Fitting a minibinder to a CopG domain protein

The surface we are looking at today was built mostly from helices and loops, with aromatic rings set among charged and polar side chains. It belonged to our target, a ribbon-helix-helix CopG domain-containing protein from the Terrabacteria group, and the binder was a 91-residue helical miniprotein. Every structure and binding outcome here was computed rather than measured.

The target: MYYVYKRHNKAVAMSTPVTTRLERGVLEAVQRRAARARRSRSDTIAELIRLGLDMLRYPGMTFVDGPAGLRAHIAGTGLDVWEIVTVHRAHRRSEDAVLRHLPQLSRRQLRTALAYWSNHREEIDAVLREQERAPEEWSREVAVSGPTGR

The starting binder: SENRPLFKVIALQLREYYFYIKNSPAEALAEVMKRFNKTEEELKRIMKEVAEEVAPKAGFTSEEIERILSSGNPEDIVNFAFKIYVAMAKL

Each design was made from the best one so far, which I'll call the reference, and compared with it. At first that was the starting binder, which the model could not place on the target with any confidence.

The first design combined the binder swaps E2I and K38L, in loops, with E16R in helix 1. The old residues had no reliable contacts to describe. After these swaps, the binder showed a predicted loss of affinity. Its placement stayed uncertain, so contacts offered no explanation.

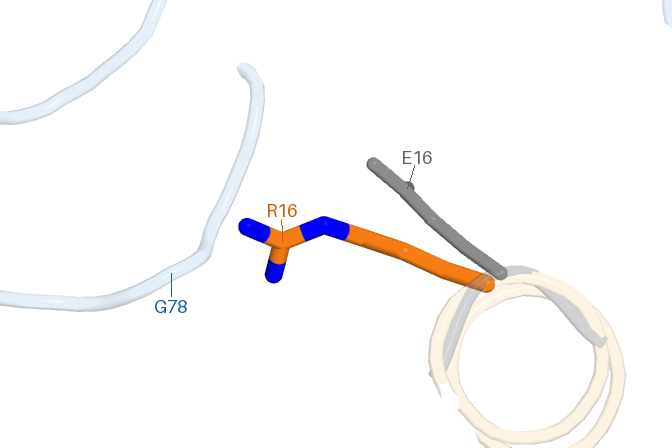
E16R near the target's Gly78, with the old binder overlaid on the new pose, the old side chain gray, the new one orange and target residues blue. In every panel, a dashed line is a polar contact in that particular model; the text counts only contacts that most of the models share.

Next came N79E, adding a negative charge in helix 5 where the asparagine had no known partner. If I had to sum up the prediction in a word, it would be neutral. There was still no dependable pose, and the reference stayed.

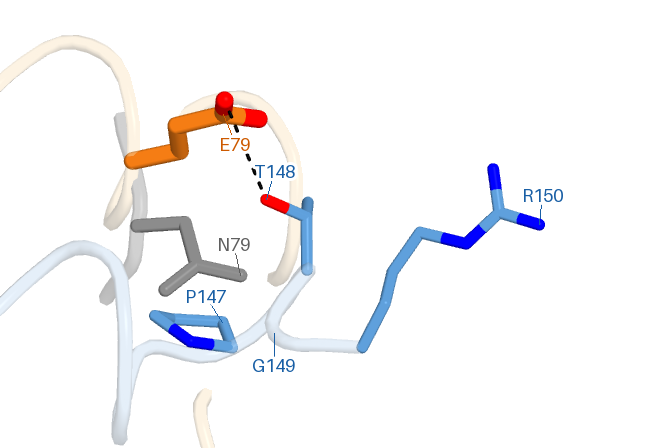
N79E with the target's Pro147, Thr148, Gly149 and Arg150.

P5Y, K8Y and Y20I rearranged the aromatic side chains of helix 1, again at positions without established contacts. Against the reference, they were predicted to leave a poorer binder. This design found no settled position either, and we could not tell which swap mattered.

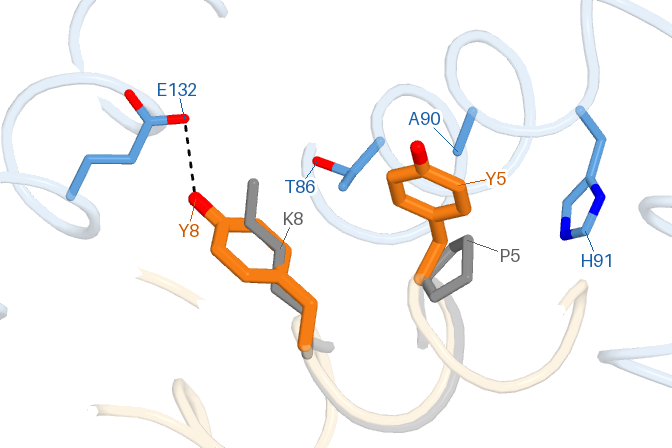
P5Y and K8Y with the target's Thr86, Ala90, His91 and Glu132.

Y85N traded a ring in helix 5, its partners as yet unknown, for a small amide. The predicted outcome was a loss of affinity. Losing aromatic surface may have hurt, but without a trustworthy pose that was a guess.

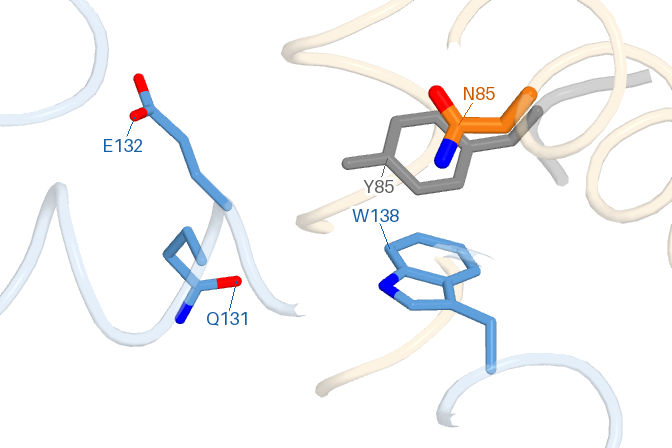
Y85N with the target's Gln131, Glu132 and Trp138.

Still on the unplaced starting binder, we came to L12I in helix 1, with N37A and F60Y in loops. For this trio, the model expected binding to rise, and a confident pose appeared. Ile12 nestled against the target's Trp82, Gln131 and Trp138, Ala37 met the target's Gln104, and Tyr60 made no lasting contact. A branched hydrocarbon plausibly suited those tryptophans, though no swap could be credited alone. All three were carried forward in the new reference.

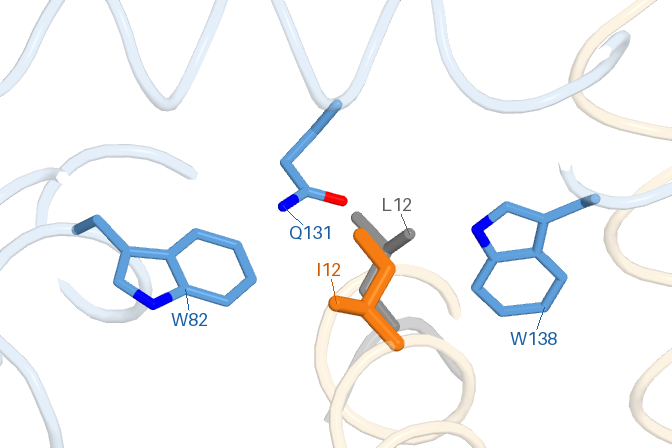
L12I with the target's Trp82, Gln131 and Trp138.

The next design made F19V in helix 1, and Y85I and A89G in helix 5. Phe19 had rested on the target's Val142 and Ser145, Tyr85 on Trp138, and Ala89 on Pro135. With these swaps in place, the target was predicted to be engaged about as well as before. Ile85 still reached Trp138, but Val19 only grazed Glu141, Gly89 had no stable partner, and the binder's Asn79 left Pro147. Perhaps the lost contacts contributed little. The reference was unchanged.

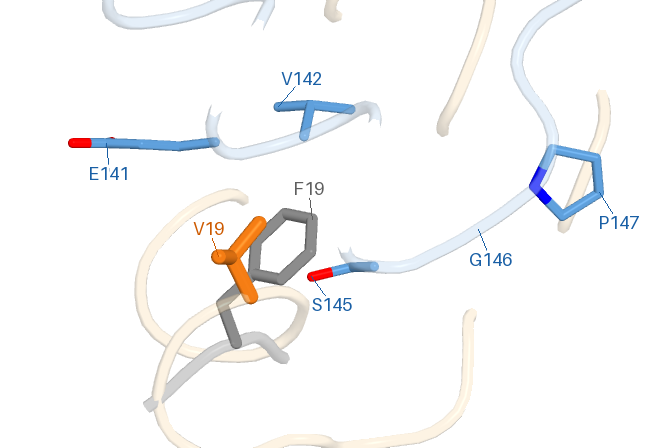
F19V with the target's Glu141, Val142, Ser145, Gly146 and Pro147.

Then came E2Q, L6H and R15Y. The backbone of Glu2 had hydrogen-bonded to the target's His101, Leu6 had leaned on that same histidine, and Arg15 had lain against Trp138 while forming a salt bridge with Glu141. After these swaps, the binder showed a large loss in predicted affinity, and its pose became unreliable. Tyrosine could not replace arginine's charge, and histidine was more polar than leucine, so there were several possible causes.

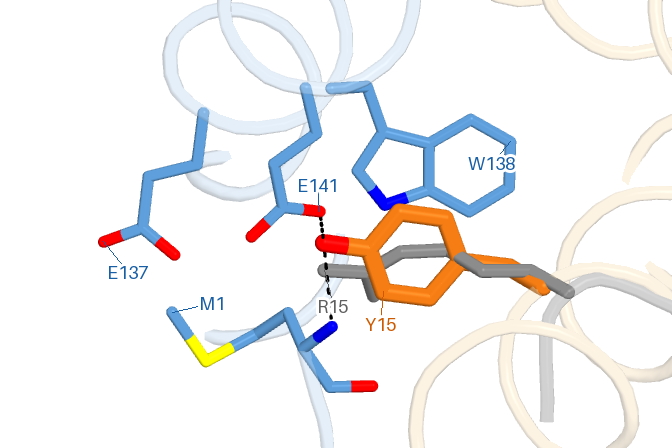
R15Y with the target's Met1, Glu137, Trp138 and Glu141.

V9Q and Y20L in helix 1 came with E75T in helix 5. Val9 had touched the target's Glu83 and Thr86, Tyr20 had contacted Met1 and Pro67 and hydrogen-bonded to Glu141, and Glu75 had met Thr148. In a word, the prediction was worse, and by a long way. The model could no longer place the binder reliably. A polar amide at position 9 or the missing tyrosine hydroxyl might have contributed, but neither was tested alone.

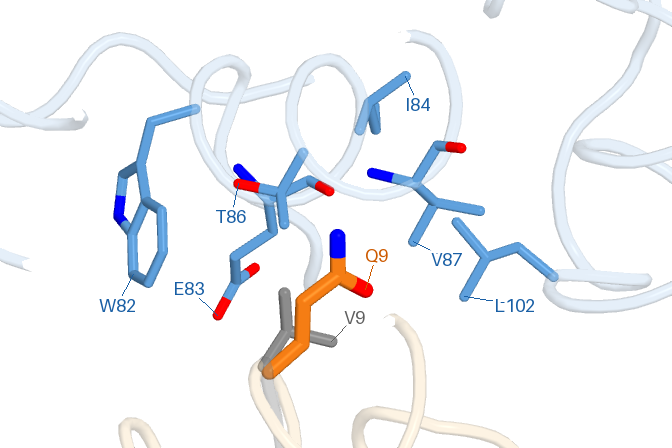
V9Q, overlaid on the reference pose, with the target's Trp82, Glu83, Thr86, Val87 and Leu102.

E16W replaced a helix 1 glutamate that had sat against the target's Pro67. Compared with the reference, it was predicted to leave binding essentially unchanged. The tryptophan hydrogen-bonded to the target's Gln131, and the binder's Lys8 picked up Glu132. One set of contacts apparently made up for another, and Glu16 stayed.

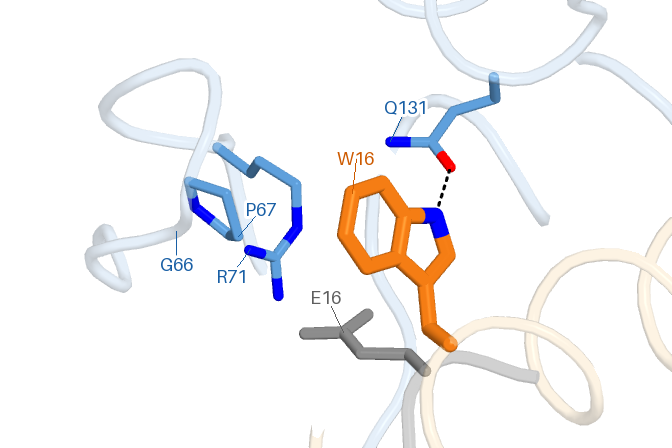
E16W with the target's Gly66, Pro67, Arg71 and Gln131.

E2L, L6T and R15F revisited the two binder residues touching the target's His101 and the arginine touching Trp138 and Glu141. The predicted outcome was a steep loss of affinity, with no credible pose. An uncharged ring again stood in for Arg15, but positions 2 and 6 had changed too, so the arginine's share remained unknown.

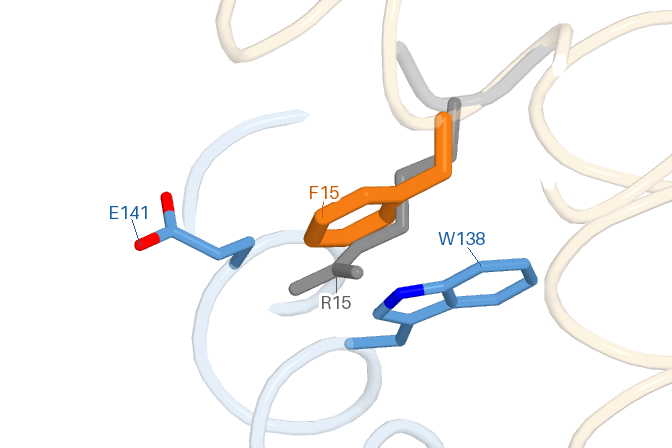
R15F with the target's Trp138 and Glu141.

L6W changed only the helix 1 leucine beside the target's His101. Here the model expected binding to fall sharply, and the pose was lost. Histidine, threonine and tryptophan at this position had now all accompanied large drops, suggesting a need for leucine's particular size and nonpolar shape. Only tryptophan, however, was tested alone.

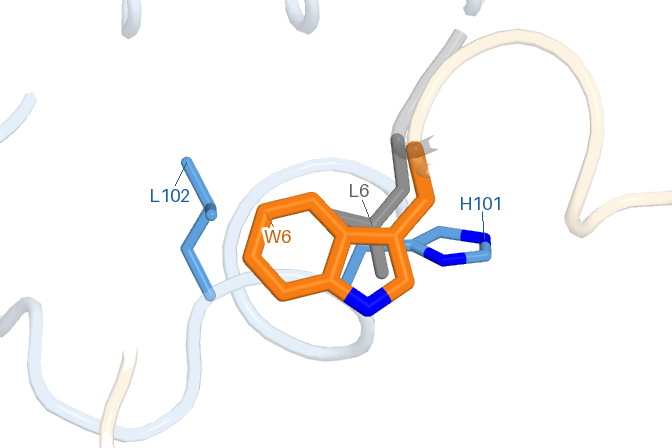
L6W with the target's His101 and Leu102.

Q13R replaced a helix 1 glutamine that just brushed the target's Asp80 and Glu83. With it in place, the target was predicted to be engaged better than by the reference. Arg13 formed salt bridges with both acids, and the binder's Glu2 gained contact with His91. The longer, positive side chain probably suited this acidic patch enough to outweigh the like charge of the target's nearby Arg71. This design became the reference.

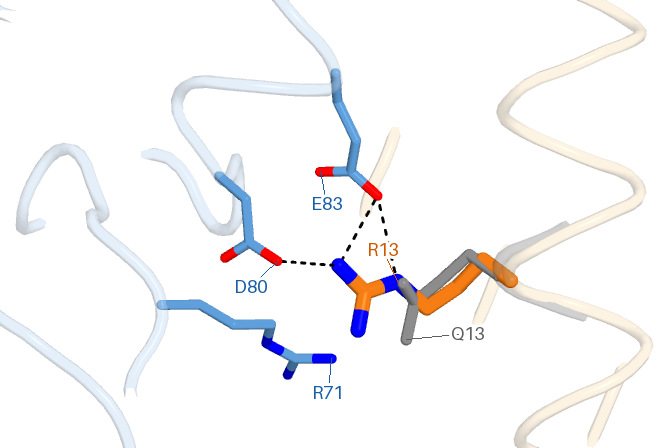
Q13R with the target's Arg71, Asp80 and Glu83.

V9L added one carbon to a helix 1 side chain that now lay against the target's Trp82, Glu83 and Thr86. After this swap, the binder showed a large predicted gain in affinity. Leucine kept the same partners, while the binder's Phe36 moved from the target's Glu83 to Leu102. I would infer a snugger nonpolar fit, helped perhaps by leucine's greater preference for helices. Leu9 joined the reference.

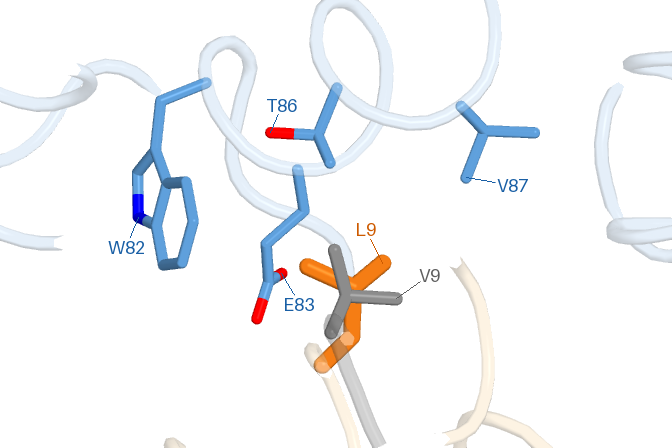
V9L with the target's Trp82, Glu83, Thr86 and Val87.

F82A, V86R and A89R all fell in helix 5. Phe82 had no consistent target contact, Val86 had rested on the target's Ser139, and Ala89 on Pro135. My one word for the prediction would be worse, and substantially so. Ala82 skimmed Ser139, Arg86 met Glu136, and Arg89 kept Pro135 while gaining a salt bridge and a hydrogen bond to the backbone of Glu132. The pose shifted, giving the binder's Glu2 a salt bridge to Arg100 and its Arg35 bridges to Asp80 and Glu83. But Arg13 lost a hydrogen bond to the target's Gly78 backbone, and Phe36 left Leu102. The new charge pairs apparently could not repay the disturbed fit, and removing Phe82 may also have loosened the binder's own fold.

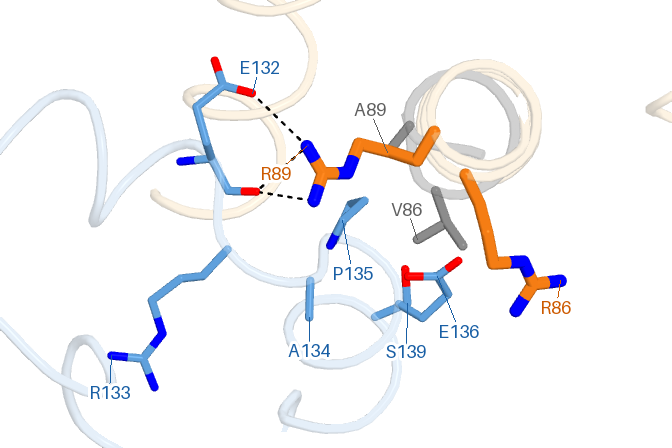
V86R and A89R with the target's Glu132, Arg133, Ala134, Pro135, Glu136 and Ser139.

E2M changed the loop glutamate whose backbone hydrogen-bonded to the target's His101. Against the reference, it was predicted to leave a poorer binder. Methionine lay against His91, and the hydrogen bond was gone. Since methionine has the same backbone, the effect was presumably indirect, through the loop's position or charge. Glu2 stayed.

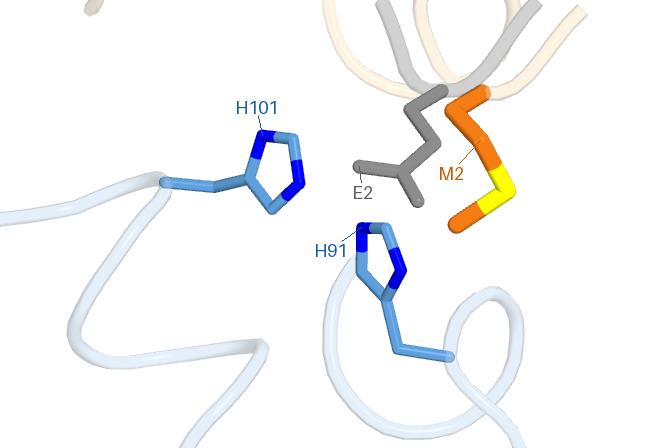
E2M with the target's His91 and His101.

The best design overall therefore carried V9L, L12I, Q13R, N37A and F60Y. It had a confidently modelled interface and was predicted to bind far better than the start.

The final binder: SENRPLFKLIAIRLREYYFYIKNSPAEALAEVMKRFAKTEEELKRIMKEVAEEVAPKAGYTSEEIERILSSGNPEDIVNFAFKIYVAMAKL

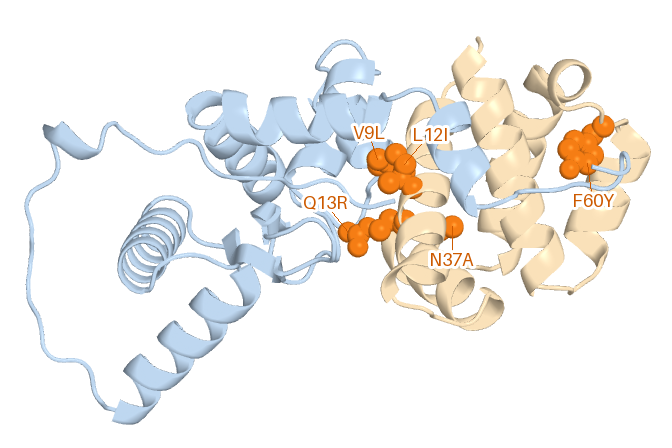
The final complex, with the target pale blue, the binder pale orange and side chains that differ from the start as orange spheres.

So what did this target want? The predictions favored an interface led by the binder's helix 1, with aliphatic side chains around the target's Trp82, namely leucine at 9 and isoleucine at 12, and arginine at 13 for the target's Asp80 and Glu83. They favored keeping Glu2 and Leu6 near the target's His101 and, less certainly, Arg15 at Trp138 and Glu141. In support, the binder's Glu16 paired with Arg71, Tyr20 met Pro67, Arg35 bonded to Gly78 and Gln104, Phe36 covered Leu79 and Leu102, and Tyr85, Val86 and Ala89 lay along Pro135, Trp138 and Ser139.

Position 16 tolerated tryptophan, and 19, 85 and 89 tolerated smaller side chains together. The predictions argued against tryptophan at 6 and methionine at 2 and, from combined swaps only, against a polar residue at 9 or arginines at 86 and 89. Extra salt bridges were no guarantee of better predicted binding when the pose moved with them.